Biochemist: The target is an esterase from Pseudomonadota, possibly one domain of it: MTNTILYIHGLNSSPASTKASQLIAAMTDRGLQNQLRVPALHHHPRQAIAQLEALIAELGRPTLVGSSLGGYYATHLAERHGLKALLINPAVLPHELFDGYLGTQTNHYSGETWELTEDHVAALAELAVEPPADPARYQVWLQTGDETLDYRRAQAYYRHCALRIEAGGDHGFQGFAERLPMLFAFAGIASVS

The starting minibinder is: MIIEAKNKVVDEDIEDYEVNDDTIYRVWLYAKTFEQLKELVDNLIEDGMRIVSMKISFIDKIQ

The predicted pose of the binder on its target:
């Protein structure tokens, strides 16, 4: 059984994001690119979850790494499949906050526009789990400078999990590349000391 | 300046006058100043955590 990572990007993001690119580069430098999957997710939560479910079935038992909205997806899937999940500035119950996001959205990487509707919000609500049934499966990375999400929502929601809280930083998680050895240790990927 | 903290969570909804939680949760806090560190700790306490042990280390990078 080969340890694998399934990376789950956030809203309006892609595999071309800074964090995804840094992870891809680090795995490639180790010759381990075949142990990493970084899918480009559909904007609608039901389609995104269907994509992730298909990859989990293919990979067996990947370690999930989710950023922002991808952290919310990772939590749902980790609870459903009994998987380990590393969460980076995760969104918590985003359906409670998304009324301000209704309407036209633009993917930052493809330029594609799409409409965020109340059906998207309802689909997100369907994914809610409370609280994580097995907190030992999680590692949660928060930066208090996150300008998009109040880190205290994640601190409260994941309070029984392993929390790593850094003062400062931002929503993109400044210094992510320097934390990759800890990510690899969590996922059981060989690391350079 | 970076610290690690351990917290004990008390379930206030069960007993107002008794502590019935032996679970200890580990939290790693990373801060460059004591003022930032105090803010991080204060936020954990506001979230209902009680600090039962603390180890402070000065490190060059997060590992």
């Amino acid at each position: 059984m080969t340890n694998t990572i399934l990376y789950i990007h956030g809203l309006n993001s892609s595999p071309a994001s800074t964090k995804a690119s840094q992870l891809i580069a680090a795995m490639t430098d180790r010759g381990l690119q075949n142990q990493l999957r970084v899918p480009a997710l559909h904007h609608h939560p039901r389609q995104a979850i269907a994509q992730l479910e298909a990859l989990i079935a293919e990979l067996g038992r990947p370690t999930l790494v989710g950023s922002s909205l991808g952290g919310y997806y990772a939590t749902h899937l980790a609870e459903r499949h009994g998987l380990k999940a590393l969460l980076i500035n995760p969104a918590v119950l985003p359906h409670e906050l998304f009324d301000g996001y209704l309407g036209t959205q633009t993917n930052h990487y493809s330029g594609e526009t799409w409409e965020l509707t109340e059906d998207h919000v309802a689909a997100l609500a369907e994914l809610a789990v409370e609280p994580p049934a097995d907190p030992a499966r999680y590692q949660v990375w928060l930066q208090t400078g996150d300008e998009t999400l109040d880190y205290r929502r994640a601190q409260a929601y994941y309070r029984h999990c392993a929390l790593r809280i850094e003062a400062g930083g931002d929503h993109g998680f400044q210094g992510f590349a320097e934390r990759l050895p800890m990510l690899f240790a969590f996922a059981g990927i060989a690391s350079v000391s | 300046m970076i610290i690690e903290a351990k917290n004990k969570v008390v379930d206030e909804d069960i007993e107002d006058y008794e502590v019935n939680d032996d679970t200890i949760y580990r939290v790693w806090l990373y801060a460059k100043t004591f003022e930032q560190l105090k803010e991080l700790v204060d936020n954990l306490i506001e979230d209902g955590m009680r600090i039962v042990s603390m180890k402070i280390s000065f490190i060059d990078k997060i590992q």

Structural biologist: All the structures and binding effects we discuss come from computation, not measurement.

Biochemist: The first step is L40->F. In the binder's first helix, L40 only grazes target T144, Y151, I165 and A167. Is the variant predicted to be a stronger binder?

Structural biologist: No, a far weaker one, with no reliable placement on the target. Light contact need not mean spare room: the rigid phenyl ring may be too bulky to fit between the helix and those residues.

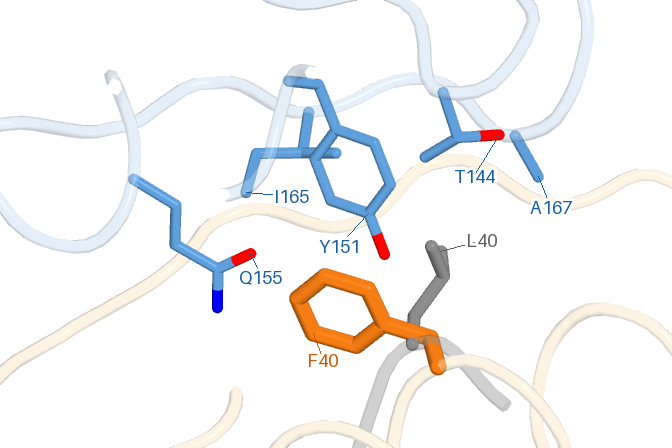
L40->F near target T144, Y151, I165 and A167, with the old side chain gray, the new one orange and target residues blue. Here and below, any dashes link polar atoms that lie close in one sampled model; only those that persist from model to model count as bonds in the text.

Biochemist: Back on the starting design, take L44->E + Q63->L. Helix residue L44 rests against target Q155, while Q63, at the binder's tail, brushes target R164 and M182. Is the pair harmful or helpful?

Structural biologist: Very harmful in the prediction, which no longer settles on a complex. A charge at 44 could be costly to bury, but with both changes made together I can't assign the blame.

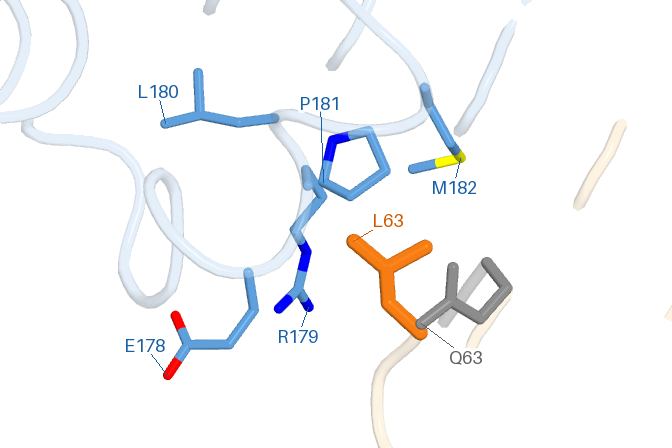
Q63->L beside target residues E178 through M182.

Biochemist: Imagine a version that differs only by L29->Y. This leucine, in the binder's second strand, lies against target I165. How would affinity compare?

Structural biologist: Predicted affinity is much lower, and the pose becomes uncertain. Leucine against isoleucine is a natural hydrophobic match, and tyrosine's ring and hydroxyl probably fit that space poorly.

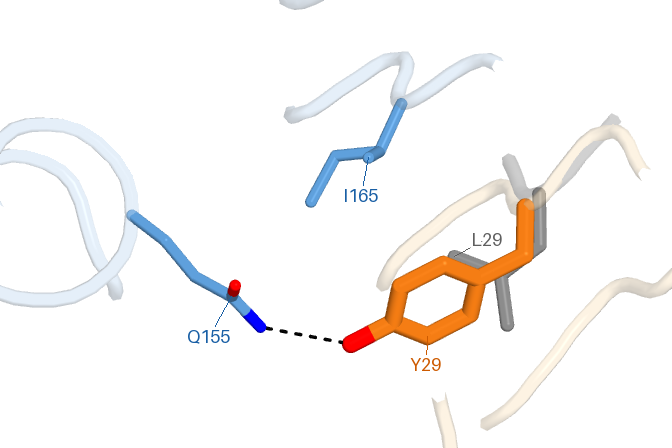
L29->Y with target Q155 and I165.

Biochemist: True or false: L29->E, replacing that same partner of target I165, alters binding very little.

Structural biologist: False; predicted binding deteriorates sharply, again without a trustworthy pose. Glutamate is near leucine in size, so the likely problem is a charge pressed against a hydrocarbon surface.

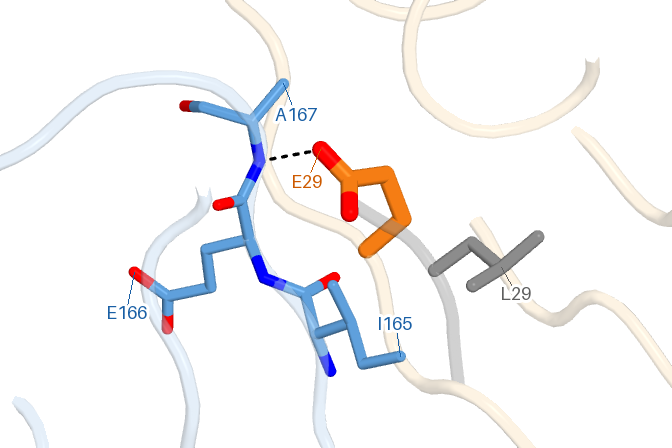
L29->E with target I165, E166 and A167.

Biochemist: V9, in the binder's first strand, has no consistent contact with the target. Briefly, what does V9->T do?

Structural biologist: It leaves predicted binding about as is. Threonine makes no lasting contact either, and its similar branched shape suits a strand. The starting design remains the current lead.

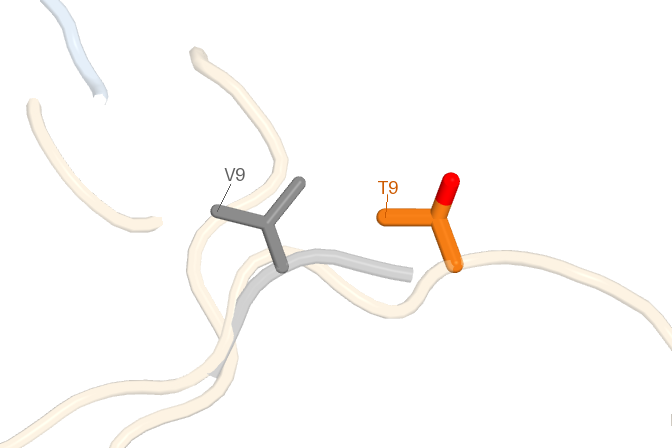
V9->T, with the old binder overlaid on the new pose and no target residue near enough to draw.

Biochemist: Can L44->A, which trims the side chain resting on target Q155, out-bind the current lead?

Structural biologist: Yes, by a large predicted margin, so it becomes the current lead. Alanine hardly reaches Q155, but other contacts shift. Binder R26 gains a backbone hydrogen bond with target L163, and binder N43 now hydrogen-bonds to and leans on target R152. Binder V27 loses target I165, and binder D47 loses its backbone hydrogen bond with target R159. Perhaps the smaller side chain lets the helix and strand settle differently.

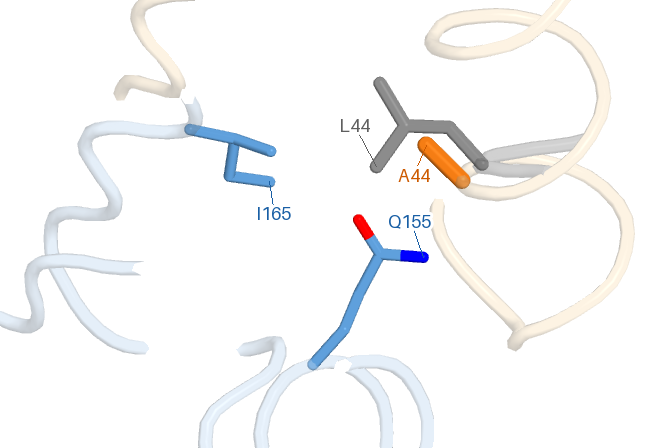
L44->A with target Q155 and I165.

Biochemist: Building on that, the next step is Q36->L. This helix glutamine sits against target A167. Is the variant a stronger binder?

Structural biologist: Yes, it is predicted to be stronger, and it is carried forward. Leucine keeps the contact, and a nonpolar side chain plausibly suits alanine's methyl group better. Elsewhere, binder R26 now hydrogen-bonds to the backbone of target R159 and H160 and lies against H160, which binder Y25 leaves. The gain may therefore be partly indirect.

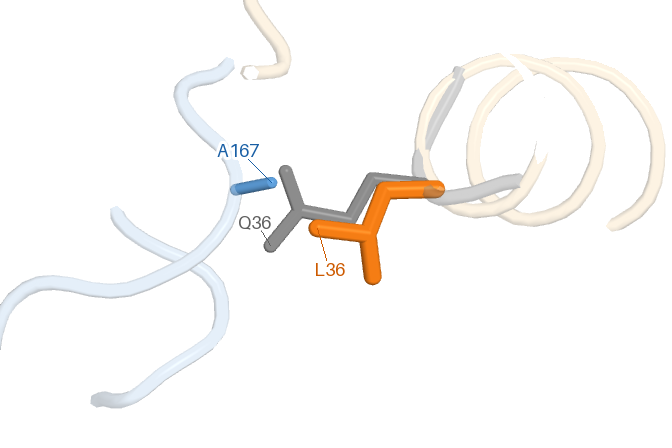
Q36->L beside target A167.

Biochemist: In the current lead, then, Y25 on the second strand has no persistent target contact. Is Y25->F harmful or helpful?

Structural biologist: Strongly harmful, according to the prediction, with no dependable pose left. Only a hydroxyl is removed, and the contacts don't explain why that matters so much.

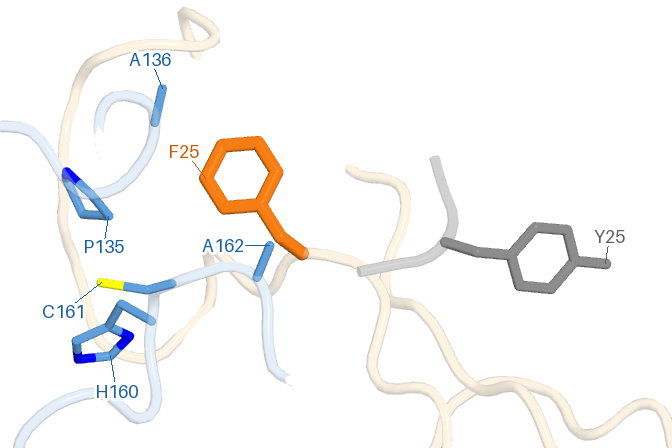
Y25->F, with the variant overlaid on the earlier design's pose, near target H160, C161 and A162.

Biochemist: Helix residue N43 hydrogen-bonds to target Y151 and R152, leans on R152, and has a backbone hydrogen bond with target Q155. Imagine the current lead with only N43->A. How would affinity compare?

Structural biologist: It is expected to be far lower, and the binder finds no clear docking position. Alanine cannot make side-chain hydrogen bonds, so the amide probably anchors the binder's helix to this polar stretch of target helix.

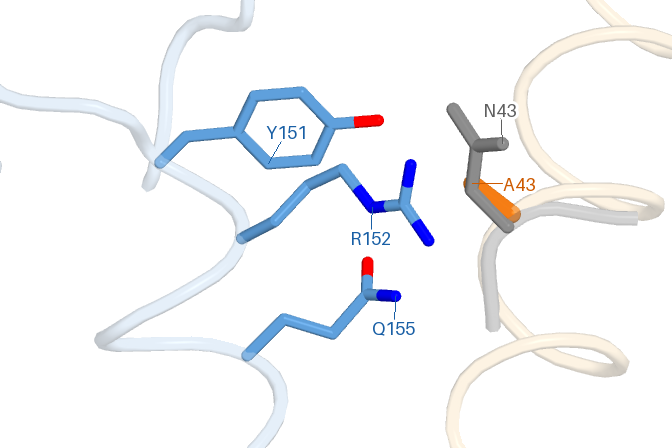
N43->A with target Y151, R152 and Q155.

Biochemist: Strand residue R26 hydrogen-bonds to the backbone of target R159, H160 and C161, rests on H160, and pairs backbones with target L163. True or false: R26->L makes little difference.

Structural biologist: False; computed binding deteriorates badly and the complex is poorly defined. Arginine can donate hydrogen bonds to a loop's exposed carbonyls, while leucine cannot. Losing that grip is a plausible cause.

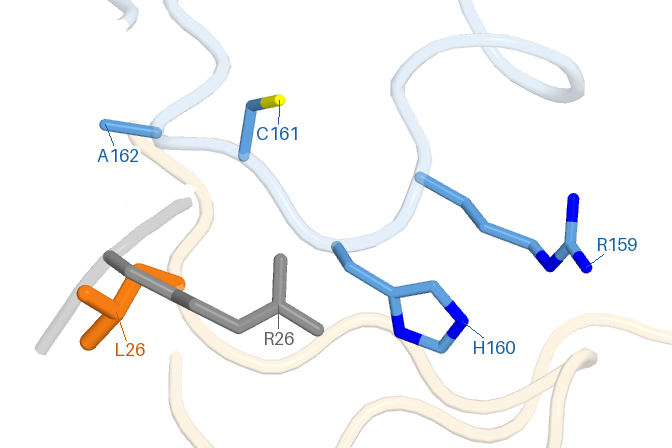
R26->L with target R159, H160, C161 and A162.

Biochemist: Now N7->L + A44->L. N7, in the first strand, makes no regular target contact, and A44 just skims target Q155. How does the pair affect binding?

Structural biologist: It boosts predicted binding and gives us a new current lead. L7 makes no regular contact either, while L44 rests on Q155 again. Binder D11 gains a salt bridge with target R159, binder D47 regains its backbone hydrogen bond there, and binder Y25 returns to target H160. R26 gives up its side-chain contacts with R159 and H160.

Neither change can take the credit alone. Since removing L44 helped earlier, the best size at 44 may depend on the rest of the binder.

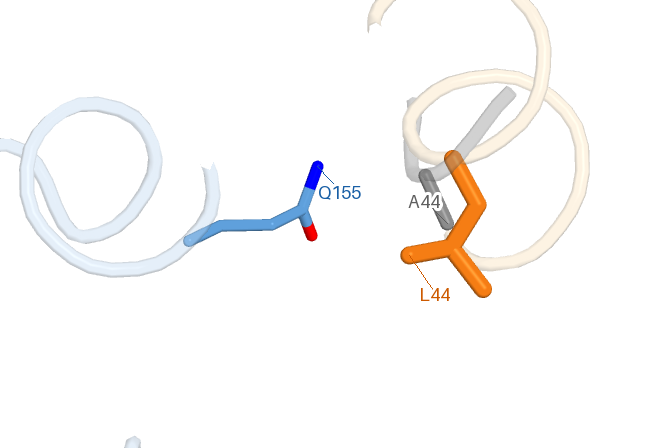
A44->L beside target Q155.

Biochemist: Consider Y25->K + Y30->R, both in the second strand. Y25 lies on target H160. Y30 hydrogen-bonds to target R164, rests on R164 and E166, and pairs backbones with target I165 and A167. Can this variant out-bind the current lead?

Structural biologist: No, it is predicted to fall far short. K25 still touches H160, and R30 keeps the backbone pairing and E166 contact, but its positive charge sits near target R164 and R179. Binder D11 also loses a hydrogen bond to H160, and binder I62 leaves E166. Repulsion is a reasonable suspect, though the change at 25 could matter too.

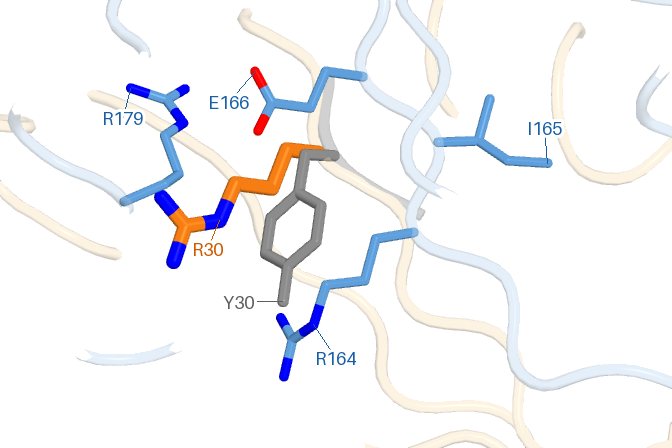
Y30->R with target R164, I165, E166 and R179.

Biochemist: Next is L36->Q + E39->K, both in the helix. L36 sits on target A167, and E39 has no stable target contact. Is this a stronger binder?

Structural biologist: No, it is modelled to bind about as well, so the current lead stays. Q36 still sits on A167, and K39 finds no stable partner. Leucine's earlier advantage may depend on context, or the lysine may offset its loss.

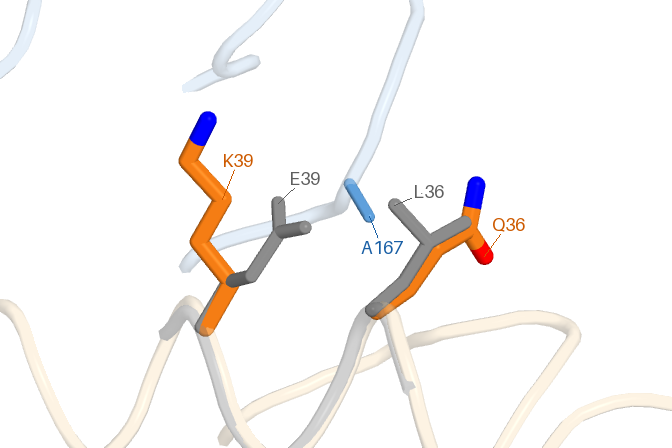
L36->Q + E39->K, with target A167.

Biochemist: Is Y30->H harmful or helpful? It replaces the tyrosine that hydrogen-bonds to target R164 and lies across R164 and E166.

Structural biologist: Neither; the prediction is roughly neutral, and we keep tyrosine. Histidine loses the R164 contacts but retains the E166 contact and the backbone pairing with target I165 and A167. That suggests a smaller ring suffices and the hydrogen bond to R164 is dispensable.

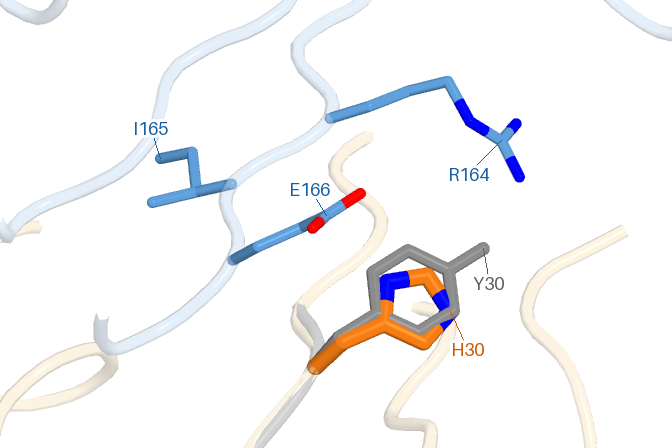
Y30->H with target R164, I165 and E166.

Biochemist: Imagine Y30->E instead, swapping that ring on target R164 and E166 for a carboxylate. How would affinity compare with the current lead?

Structural biologist: Predicted affinity is lower. Glutamate keeps the backbone pairing and forms salt bridges with target R164 and R179, but it also lies against the like-charged E166. Binder I62 loses its hold on E166 and R179 as well. This patch carries both charges, so I infer that a neutral ring suits it better than a charge of either sign.

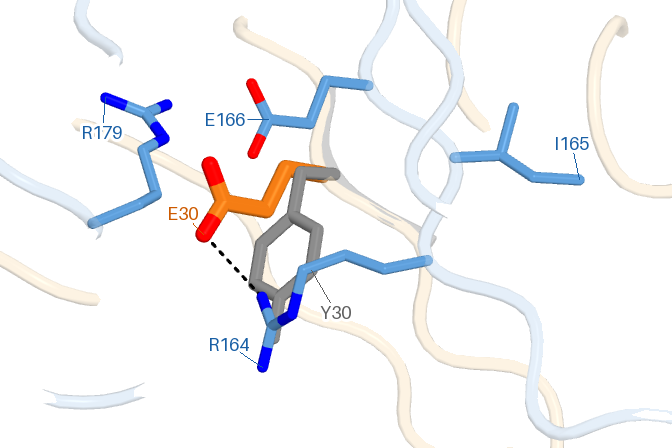
Y30->E with target R164, I165, E166 and R179.

Biochemist: D47, at the end of the helix, nestles against target A156 and has a backbone hydrogen bond with target R159. True or false: D47->E alters binding very little.

Structural biologist: True in the prediction, and it isn't adopted. The longer glutamate only brushes target Q155, A156 and R159, so aspartate's closer contacts seem to contribute little.

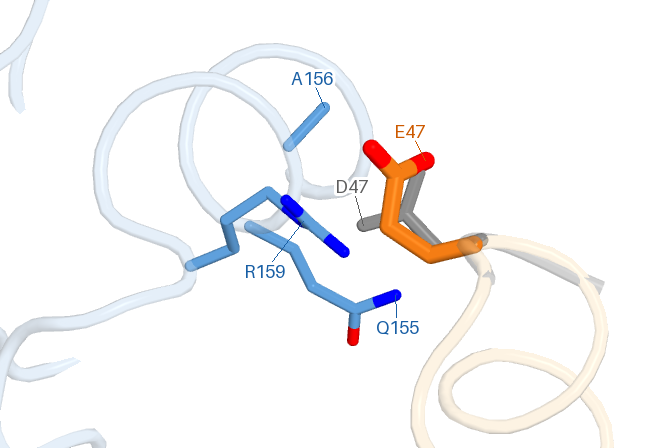
D47->E with target Q155, A156 and R159.

Biochemist: I62, in the binder's tail, leans on target E166 and R179. What does I62->N do?

Structural biologist: It erodes predicted binding, and asparagine holds no lasting contact with the target. Even charged residues have hydrocarbon stems, which isoleucine probably covers better than a short polar side chain can.

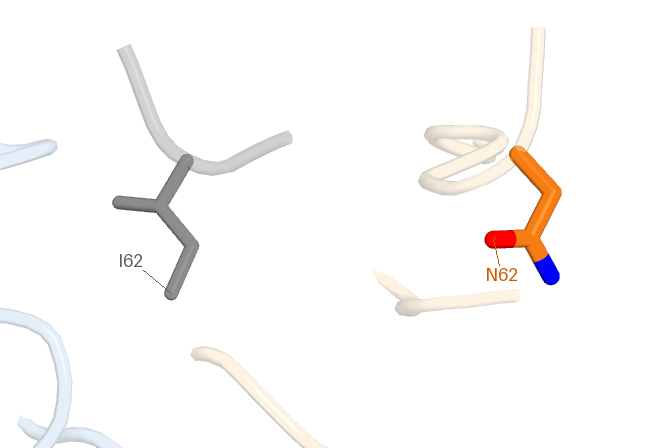
I62->N, with the old binder overlaid on the new pose and no target residue near enough to draw.

Biochemist: Can L29->M, at the strand position lying against target I165, out-bind the current lead?

Structural biologist: No, they are predicted to tie, so leucine stays. Methionine keeps the I165 contact, joined by binder V27 and L40, and binder D47 gains a hydrogen bond to target Q155. Meanwhile, target R159 loses its salt bridge with binder D11 and its backbone hydrogen bonds with binder D47 and G48. A flexible, nonpolar chain apparently fits where tyrosine and glutamate do not.

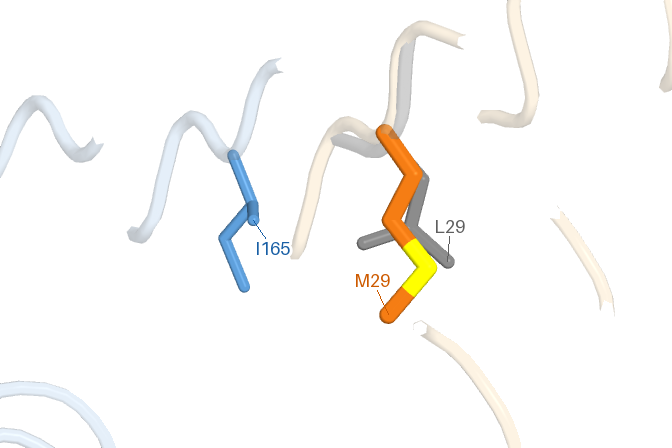
L29->M beside target I165.

Biochemist: Which design is best overall?

Structural biologist: The one carrying N7->L + Q36->L, with position 44 back at leucine. It is predicted to bind far better than the starting design, with a confidently modelled interface: MIIEAKLKVVDEDIEDYEVNDDTIYRVWLYAKTFELLKELVDNLIEDGMRIVSMKISFIDKIQ

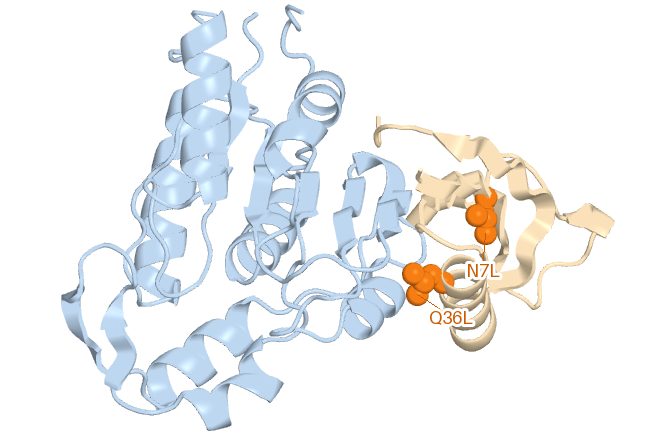
The final complex, with the target pale blue, the binder pale orange and side chains that differ from the start as orange spheres.

Biochemist: So what does this target want from a binder?

Structural biologist: The predictions favor a strand that pairs backbones with target L163 through A167, using binder R26, W28 and Y30. Along it, they favor leucine or methionine at 29 against target I165, and a neutral ring at 30 over target E166. Arginine at 26 and tyrosine at 25, by the target's H160 loop, are worth keeping, although the hydroxyl's role is unexplained.

On the binder's helix, they favor asparagine at 43 for target Y151 and R152, and leucine at 36 and 40 near target A167, though 36 can accept glutamine. Position 44 takes alanine or leucine depending on context. In the tail, hydrophobic I62 covers target E166 and R179.

They disfavor aromatic bulk at 29 or 40, a charge at 29 or 30, loss of the polar side chain at 26 or 43, and a short polar residue at 62. As E30 suggests, new salt bridges may not repay a nearby like charge and lost packing.